# Side-chain replacements in a minibinder against a Bacillus group-specific protein

The target is a group-specific protein from Bacillus.

Target sequence: MSKNANVLLSQIEIVIEITKNKQKEKEDPFYEDLLKRLNRLANYLQSNDYTNDGLESRRIKGAVRAYTDTGLVKSFDDPLLIELDKLETMLNEN

Starting binder: PPPRPFTRAEEEERERFRERYLGLLAGAERAARGASPRERVLIEHFKRLLYRFLREDDEEARAAAA

Folding the sequences together gives this model.
């Protein structure tokens, strides 16, 4: 597994854990869909060890805007917003 | 087919999303009035995201109107 894939997987796991906590507080289809996409990306990175073209990162692009569109974001300090934006930024740099 | 990004809303819901962004911006501006320096960093980042989303909506609306 490349160094870039390890950094991405670490961030993906952070976002997964936060999303699970959010869903425990309030069930929402957005969280369920996000978890599915994150798990697929993580599995892809682990099993294929492919680089940028194979990251399926495009399934995560736009996630911050979509999250904001849900009305689930309450304020600037939402941890999912912060960490999801970090992940999306990392995916855009690769 | 290539993976699709997160779905953008229907045209009717686009106006609702813009209202949401503006509401969140107003809230962020109110929060900044008493914010600590660390909170201000987070608030400014949040505002930049919302301004970007508003700009993208505006560009999409212009493209649809053309």
């Amino acid at each position: 597994m490349s160094k870039n894939a390890n950094v991405l997987l670490s961030q993906i796991e952070i976002v997964i854990e936060i999303t699970k906590n959010k869903q425990k507080e309030k069930e929402d289809p957005f969280y369920e869909d996000l978890l599915k996409r994150l798990n697929r990306l993580a599995n892809y990175l682990q099993s294929n060890d492919y680089t940028n073209d194979g990251l399926e990162s495009r399934r995560i692009k736009g996630a911050v805007r979509a999250y904001t569109d849900t009305g689930l974001v309450k304020s600037f300090d939402d941890p999912l917003l912060i960490e999801l934006d970090k992940l999306e930024t990392m995916l855009n740099e690769n | 087919p290539p993976p699709r990004p997160f779905t953008r809303a229907e045209e009717e819901e686009r106006e609702r999303f813009r209202e949401r962004y503006l509401g969140l911006l107003a809230g962020a501006e109110r929060a900044a009035r008493g914010a600590s320096p660390r909170e201000r960093v987070l608030i400014e980042h949040f505002k930049r995201l919302l301004y970007r989303f508003l700009r993208e909506d505006d560009e999409e609306a212009r493209a649809a109107a053309a």

All structures and binding outcomes here are computational predictions, and none comes from an assay.

## Mutant 1: Ala31Val

Ala31Val, in the binder's first helix, has a strongly negative predicted effect, so the starting design remains the current lead. Ala31 rests against target Phe76, whereas the valine mutant cannot be placed reliably on the target. The branched side chain may need more room than this spot offers.

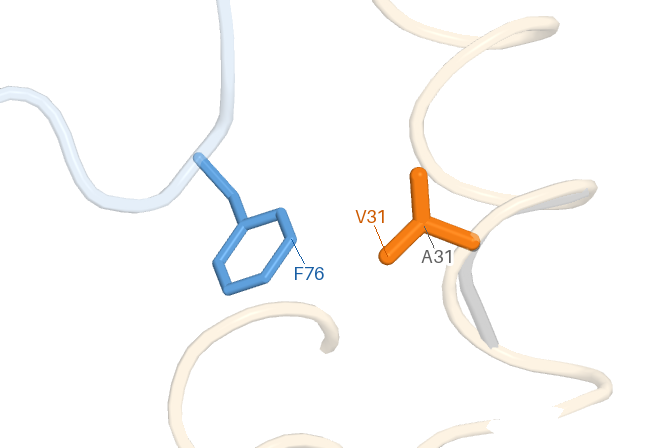
Ala31Val near target Phe76, with the mutant overlaid on the earlier pose, the old side chain in gray, the new one in orange and the target residue in blue. Dashes in these pictures mark polar contacts in a single prediction; some don't hold up in repeat predictions, and the text doesn't count them.

## Mutant 2: Leu50Asn

The predicted effect of Leu50Asn, in the second helix, is also strongly negative. Leu50 only grazes target Thr68, yet with asparagine no convincing complex emerges. So slight a contact hardly explains the result. Leucine may instead support the binder's own fold, which a polar residue with a weaker preference for helices could unsettle.

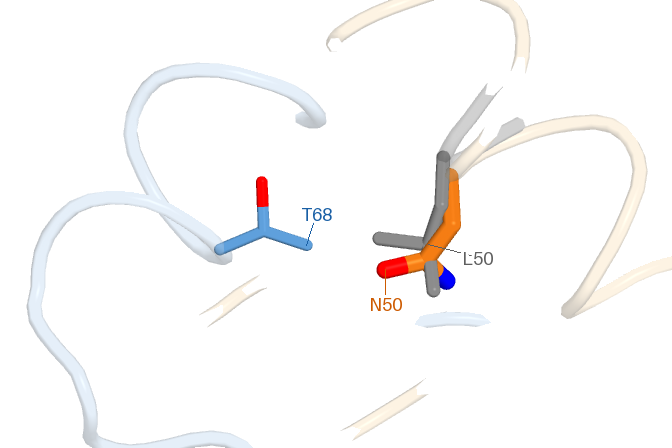
Leu50Asn beside target Thr68.

## Mutant 3: Phe53Arg

Phe53Arg, further along the second helix, brings a large negative predicted effect. The phenylalanine ring lies across target Val64, Arg65 and Thr68, and the mutant has no dependable binding mode. Arginine probably fits poorly because it removes a flat nonpolar surface and puts positive charge next to target Arg65.

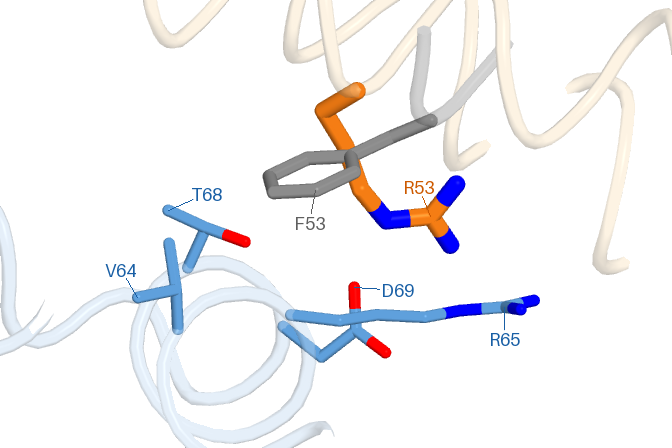
Phe53Arg with target Val64, Arg65, Thr68 and Asp69.

## Mutant 4: Ile43Leu

For Ile43Leu, in the second helix, the predicted effect is strongly negative. Both isomers touch target Phe76, but binder Phe46 loses its contact with target Ser75. Moving the side chain's branch point may disturb how the neighboring residues fit this target loop, even though size and hydrophobicity scarcely change.

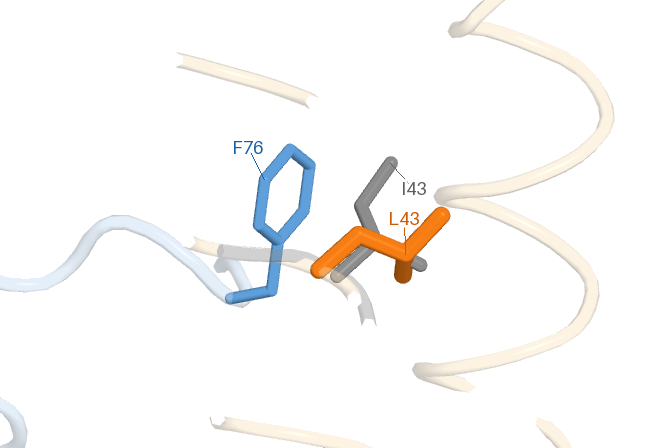
Ile43Leu next to target Phe76.

## Mutant 5: Glu39Arg

Glu39Arg reverses a charge early in the second helix, and its predicted effect is negative. Arginine leans against target Phe76 just as glutamate does, so the contacts do not explain the difference. The current lead keeps Glu39.

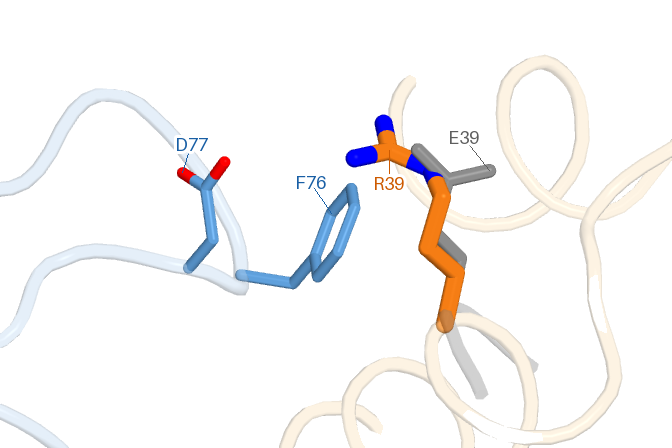
Glu39Arg with target Phe76 and Asp77.

## Mutant 6: Phe6Glu

Phe6Glu, in the binder's N-terminal loop, has an essentially neutral predicted effect and is not carried forward. In the starting model, Phe6 touches target Phe30, Arg37, Ile60, Gly62, Ala63 and Ala66. Glutamate finds no lasting partner, while binder Leu49 gains a contact with target Val64. Giving up so broad a patch without a clear cost suggests that the loop contributes less than its modelled contacts imply.

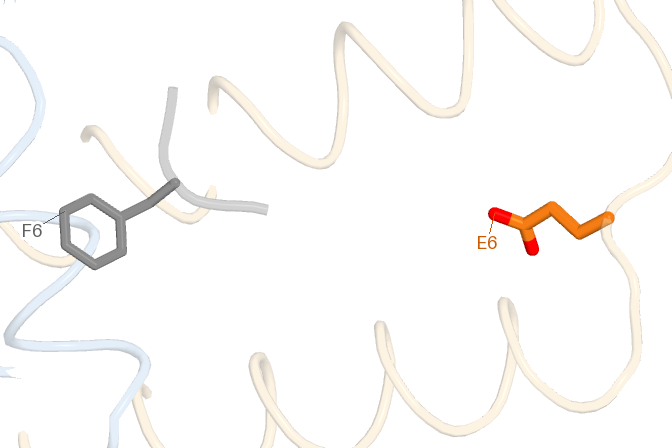
Phe6Glu, with the old binder overlaid on the new pose and no target residue near enough to draw.

## Mutant 7: Glu60Leu

With Glu60Leu, late in the second helix, the predicted effect is negative. Glu60 forms a salt bridge with target Arg65, whereas leucine makes no consistent contact with the target. Binder Tyr21 gains some packing against that arginine, apparently too little to make up for the lost charge pair.

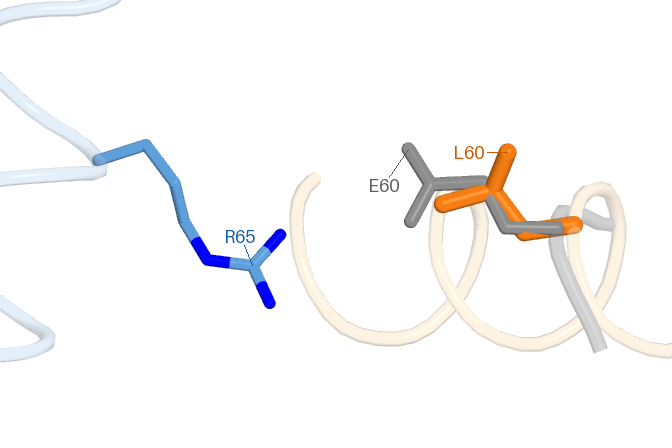
Glu60Leu beside target Arg65.

## Mutant 8: Asp57Gln

Asp57Gln, in the second helix, has a strongly positive predicted effect, and this mutant becomes the current lead. Asp57 forms a salt bridge with target Arg65, which glutamine merely brushes, so the contacts alone do not account for the gain. Binder Glu56 and Glu60 already pair with the same arginine. Removing an acid between them may ease repulsion within the binder, and glutamine also generally suits a helix better than aspartate does.

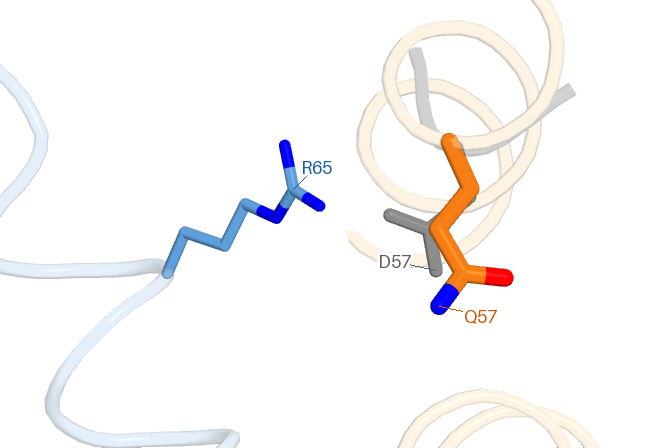
Asp57Gln beside target Arg65.

## Mutant 9: Ala31Gly

Made on the current lead, which now carries Gln57, Ala31Gly has a large negative predicted effect. Alanine's methyl group meets target Phe76, and glycine keeps no stable contact in its place. The cost plausibly reflects both the missing nonpolar surface and a more flexible first helix.

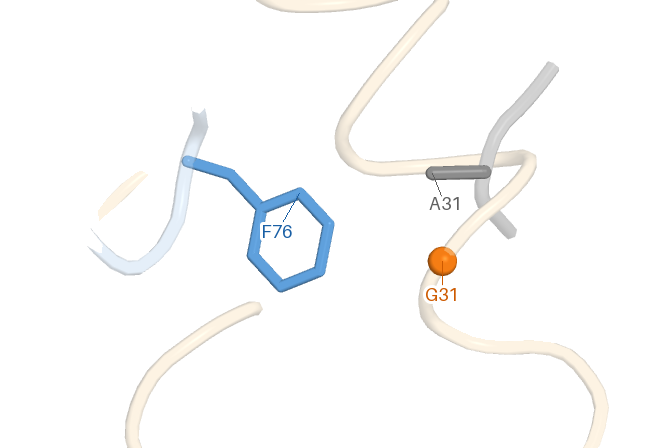
Ala31Gly near target Phe76.

## Mutant 10: Ala31Ile

Ala31Ile puts a larger residue at the same site, and the predicted effect is strongly negative. Where alanine sits against target Phe76, isoleucine leaves the binder's placement uncertain. Together with valine and glycine, this suggests a need for a small side chain that favors a helix.

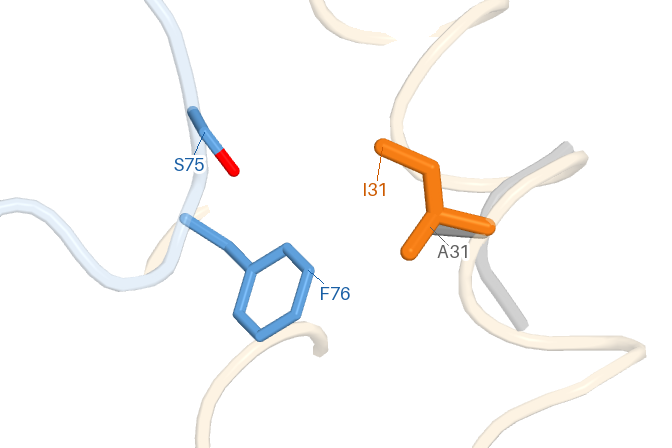
Ala31Ile overlaid on the earlier pose, with target Ser75 and Phe76.

## Mutant 11: Glu56Tyr

The second-helix replacement Glu56Tyr is strongly negative in its predicted effect. Glu56 forms a salt bridge with target Arg65, and the mutant yields no trustworthy complex. An aromatic ring can stack against arginine in principle, but here it seems a poor substitute for the negative charge.

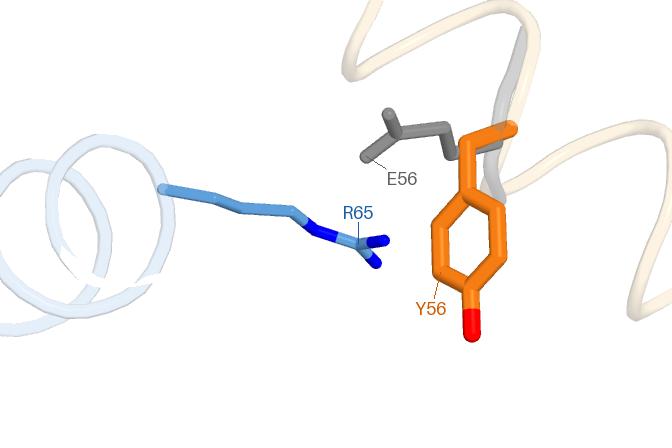
Glu56Tyr overlaid on the earlier pose, with target Arg65.

## Mutant 12: Arg20Ile

Arg20Ile, in the first helix, carries a large negative predicted effect. Arg20 donates a hydrogen bond to the backbone of target Asp69 and lies against that residue and target Gly71. With isoleucine, the bound arrangement is poorly defined, perhaps because the shorter nonpolar side chain can neither reach as far nor supply the bond.

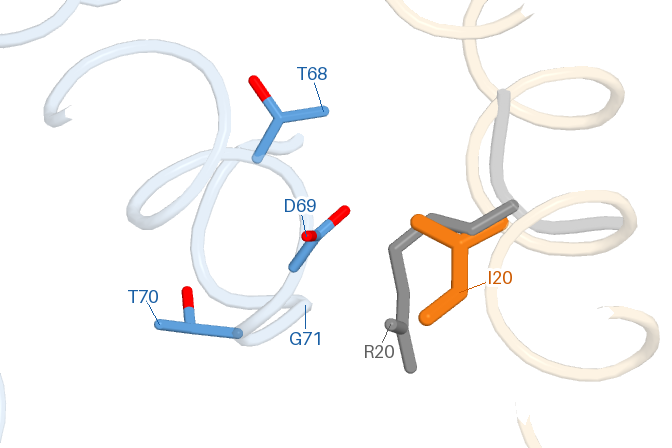
Arg20Ile overlaid on the earlier pose, with target Thr68, Asp69, Thr70 and Gly71.

## Mutant 13: Phe53Gln

The predicted effect of Phe53Gln is strongly negative. Without the second-helix ring that covers target Val64, Arg65 and Thr68, the binder again has no reliable position. Glutamine is uncharged, so repulsion is unlikely to be the whole explanation for the earlier arginine result. Both replacements put a flexible polar group where a nonpolar surface seems to be preferred.

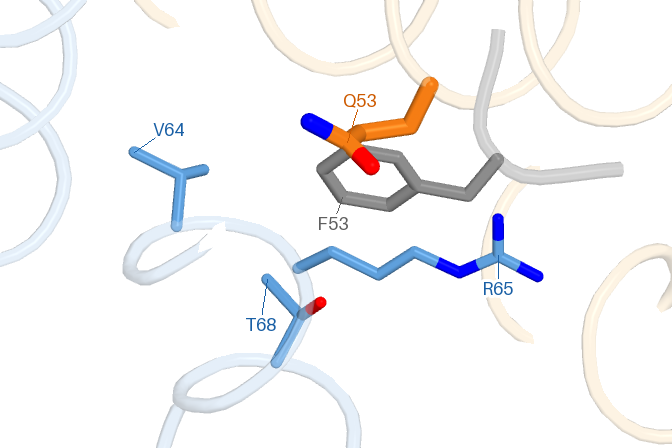
Phe53Gln with target Val64, Arg65 and Thr68.

## Mutant 14: Glu60Asp

Glu60Asp shortens an acid in the second helix, with a roughly neutral predicted effect, and the current lead keeps glutamate. Aspartate preserves the salt bridge to target Arg65. Set beside the leucine mutant, this suggests that charge matters more here than exact side-chain length.

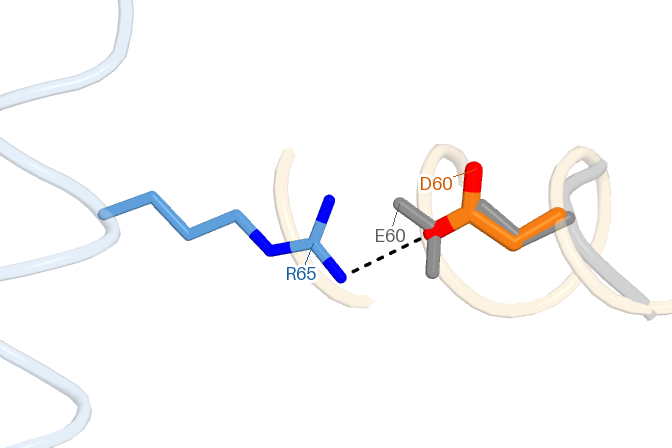
Glu60Asp next to target Arg65.

## Mutant 15: Phe17His

For Phe17His, in the first helix, the predicted effect is positive, and His17 joins Gln57 in the current lead. Both rings rest against target Asp69, and no new bond appears to explain the gain. A smaller, more polar ring may simply be a better neighbor for a carboxylate.

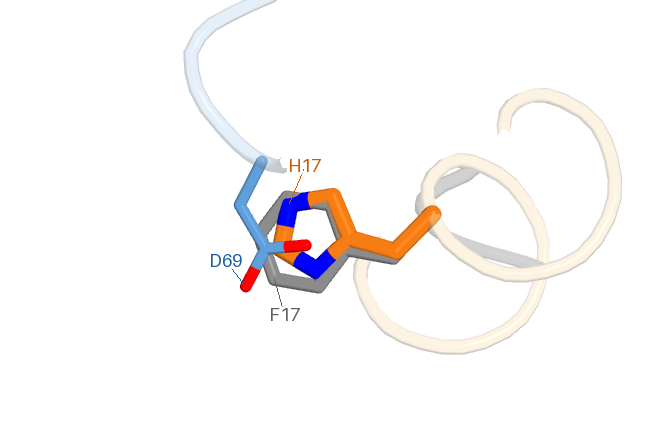
Phe17His next to target Asp69.

## Mutant 16: Phe53Ala

Phe53Ala has a negative predicted effect. In place of the ring's contacts with target Val64, Arg65 and Thr68, alanine only skims Arg65, and binder Tyr21 loses its contact with target Thr68. Elsewhere on the second helix, Leu49 reaches target Val64, Arg52 forms a salt bridge with target Asp85, and Glu56 adds packing against target Arg65. These adjustments may soften the loss, which is milder than with arginine or glutamine, although those were made on earlier leads.

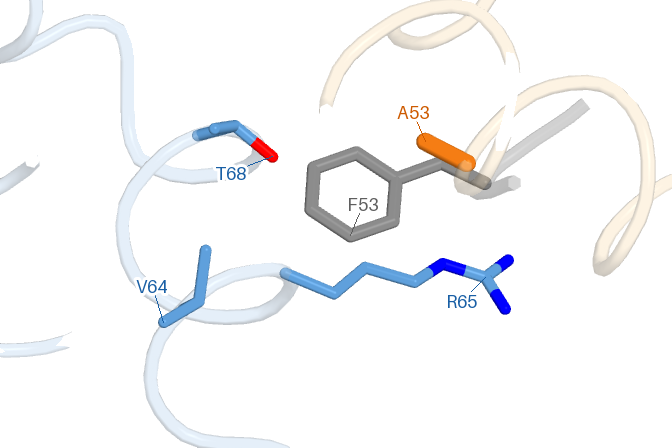
Phe53Ala with target Val64, Arg65 and Thr68.

## Mutant 17: Glu56Leu

With Glu56Leu, the predicted effect is strongly negative. Leucine cannot reproduce the salt bridge to target Arg65, and the mutant settles into no credible complex. Since leucine generally suits helices and tyrosine fares similarly here, the missing carboxylate is the likeliest shared cause.

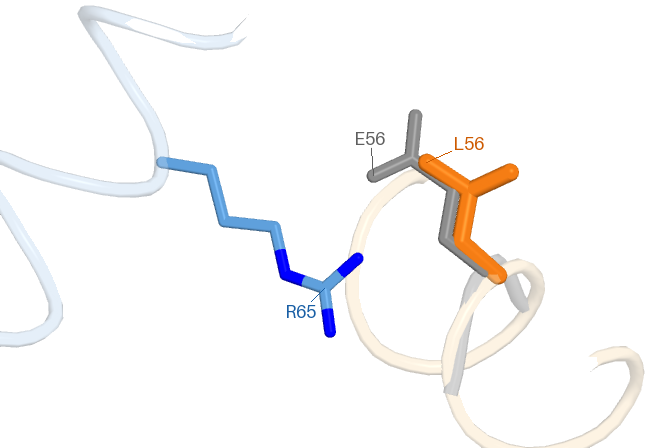
Glu56Leu overlaid on the earlier pose, with target Arg65.

## Mutant 18: His17Lys

His17Lys, in the first helix, is about neutral in its predicted effect, so histidine stays. Lysine maintains the contact with target Asp69 and adds a salt bridge to it, while binder Arg14 no longer sits close to the like-charged target Arg65. Both changes look favorable, yet they bring no clear benefit. The cost of ordering and partly desolvating a flexible lysine may offset them.

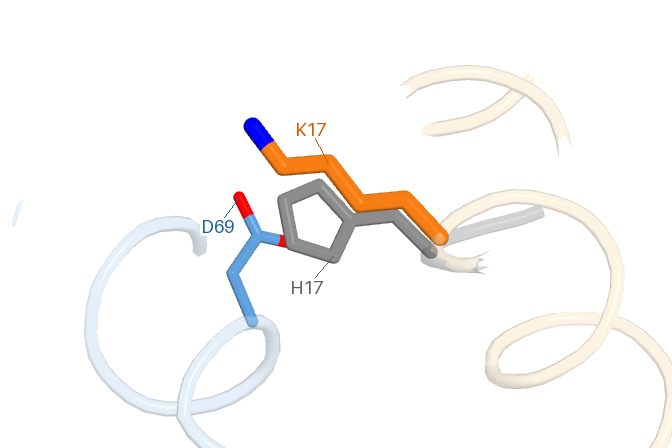
His17Lys beside target Asp69.

## Mutant 19: Tyr21Phe

Tyr21Phe removes a hydroxyl group from the first helix, and the predicted effect is strongly negative. Tyr21 forms hydrogen bonds with target Arg65 and Asp69 while its ring touches target Thr68. Phenylalanine lies against target Thr68 and Asp69, and binder Arg20 gains packing against the latter, but the tyrosine's hydrogen bonds are gone. Their loss is the most likely cause, since the ring stays at the interface.

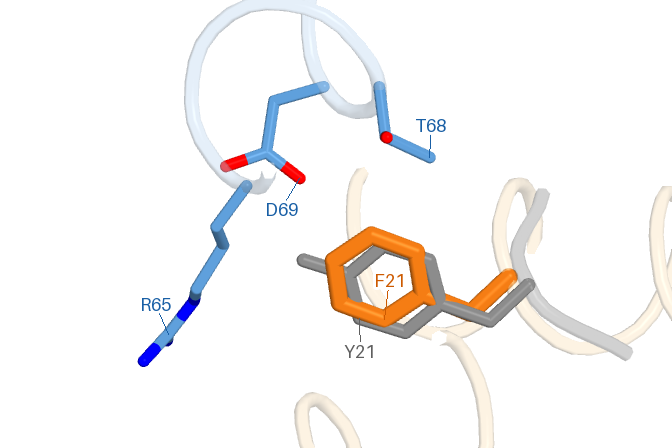
Tyr21Phe with target Arg65, Thr68 and Asp69.

## The best design and what the predictions favor

The best design overall is mutant 15, which carries Asp57Gln and Phe17His. Its predicted binding is far better than that of the starting design, and its interface is modelled with confidence.

Final binder: PPPRPFTRAEEEERERHRERYLGLLAGAERAARGASPRERVLIEHFKRLLYRFLREQDEEARAAAA

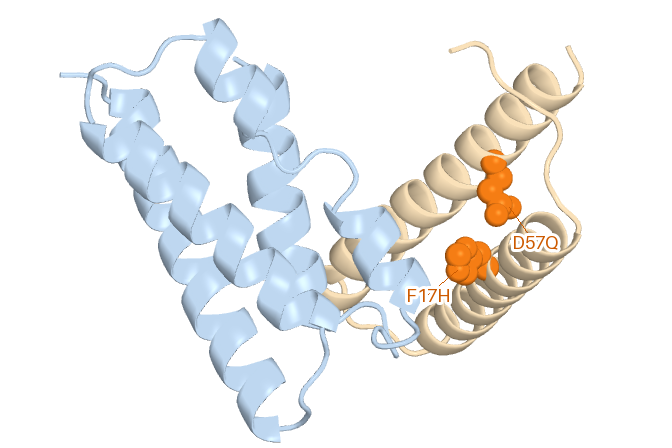
The whole final complex, with the target in pale blue, the binder in pale orange and the replaced side chains, His17 and Gln57, as orange spheres.

Around target Arg65, the predictions favor glutamate at binder position 56 and either acid at position 60, with glutamine preferred over aspartate at position 57. Next to these, binder Phe53 covers target Val64, Arg65 and Thr68 and fares better than a small, polar or positively charged residue. Binder Leu50 is worth keeping despite its marginal contact.

Near target Asp69, the predictions favor polar groups on the binder's first helix: the hydroxyl of Tyr21, the long hydrogen-bond donor Arg20, and histidine or lysine at position 17.

At the target loop around Phe76, they favor a close fit, with alanine at binder position 31, isoleucine at 43, and glutamate over arginine at 39. Binder Leu42 and Phe46 also meet this loop, and binder His45 and Leu49 contact target Asp85, but no mutant tests these positions. The binder's N-terminal loop makes no steady contact in the final model.

The predictions argue against resizing binder Ala31, reshaping Ile43, making Leu50 or Phe53 polar, and stripping the charge or hydrogen-bonding group from Arg20, Tyr21, Glu56 or Glu60. They also give no reason to add salt bridges for their own sake: a new one to target Asp69 changes little, and the largest predicted gain comes with giving one up at target Arg65.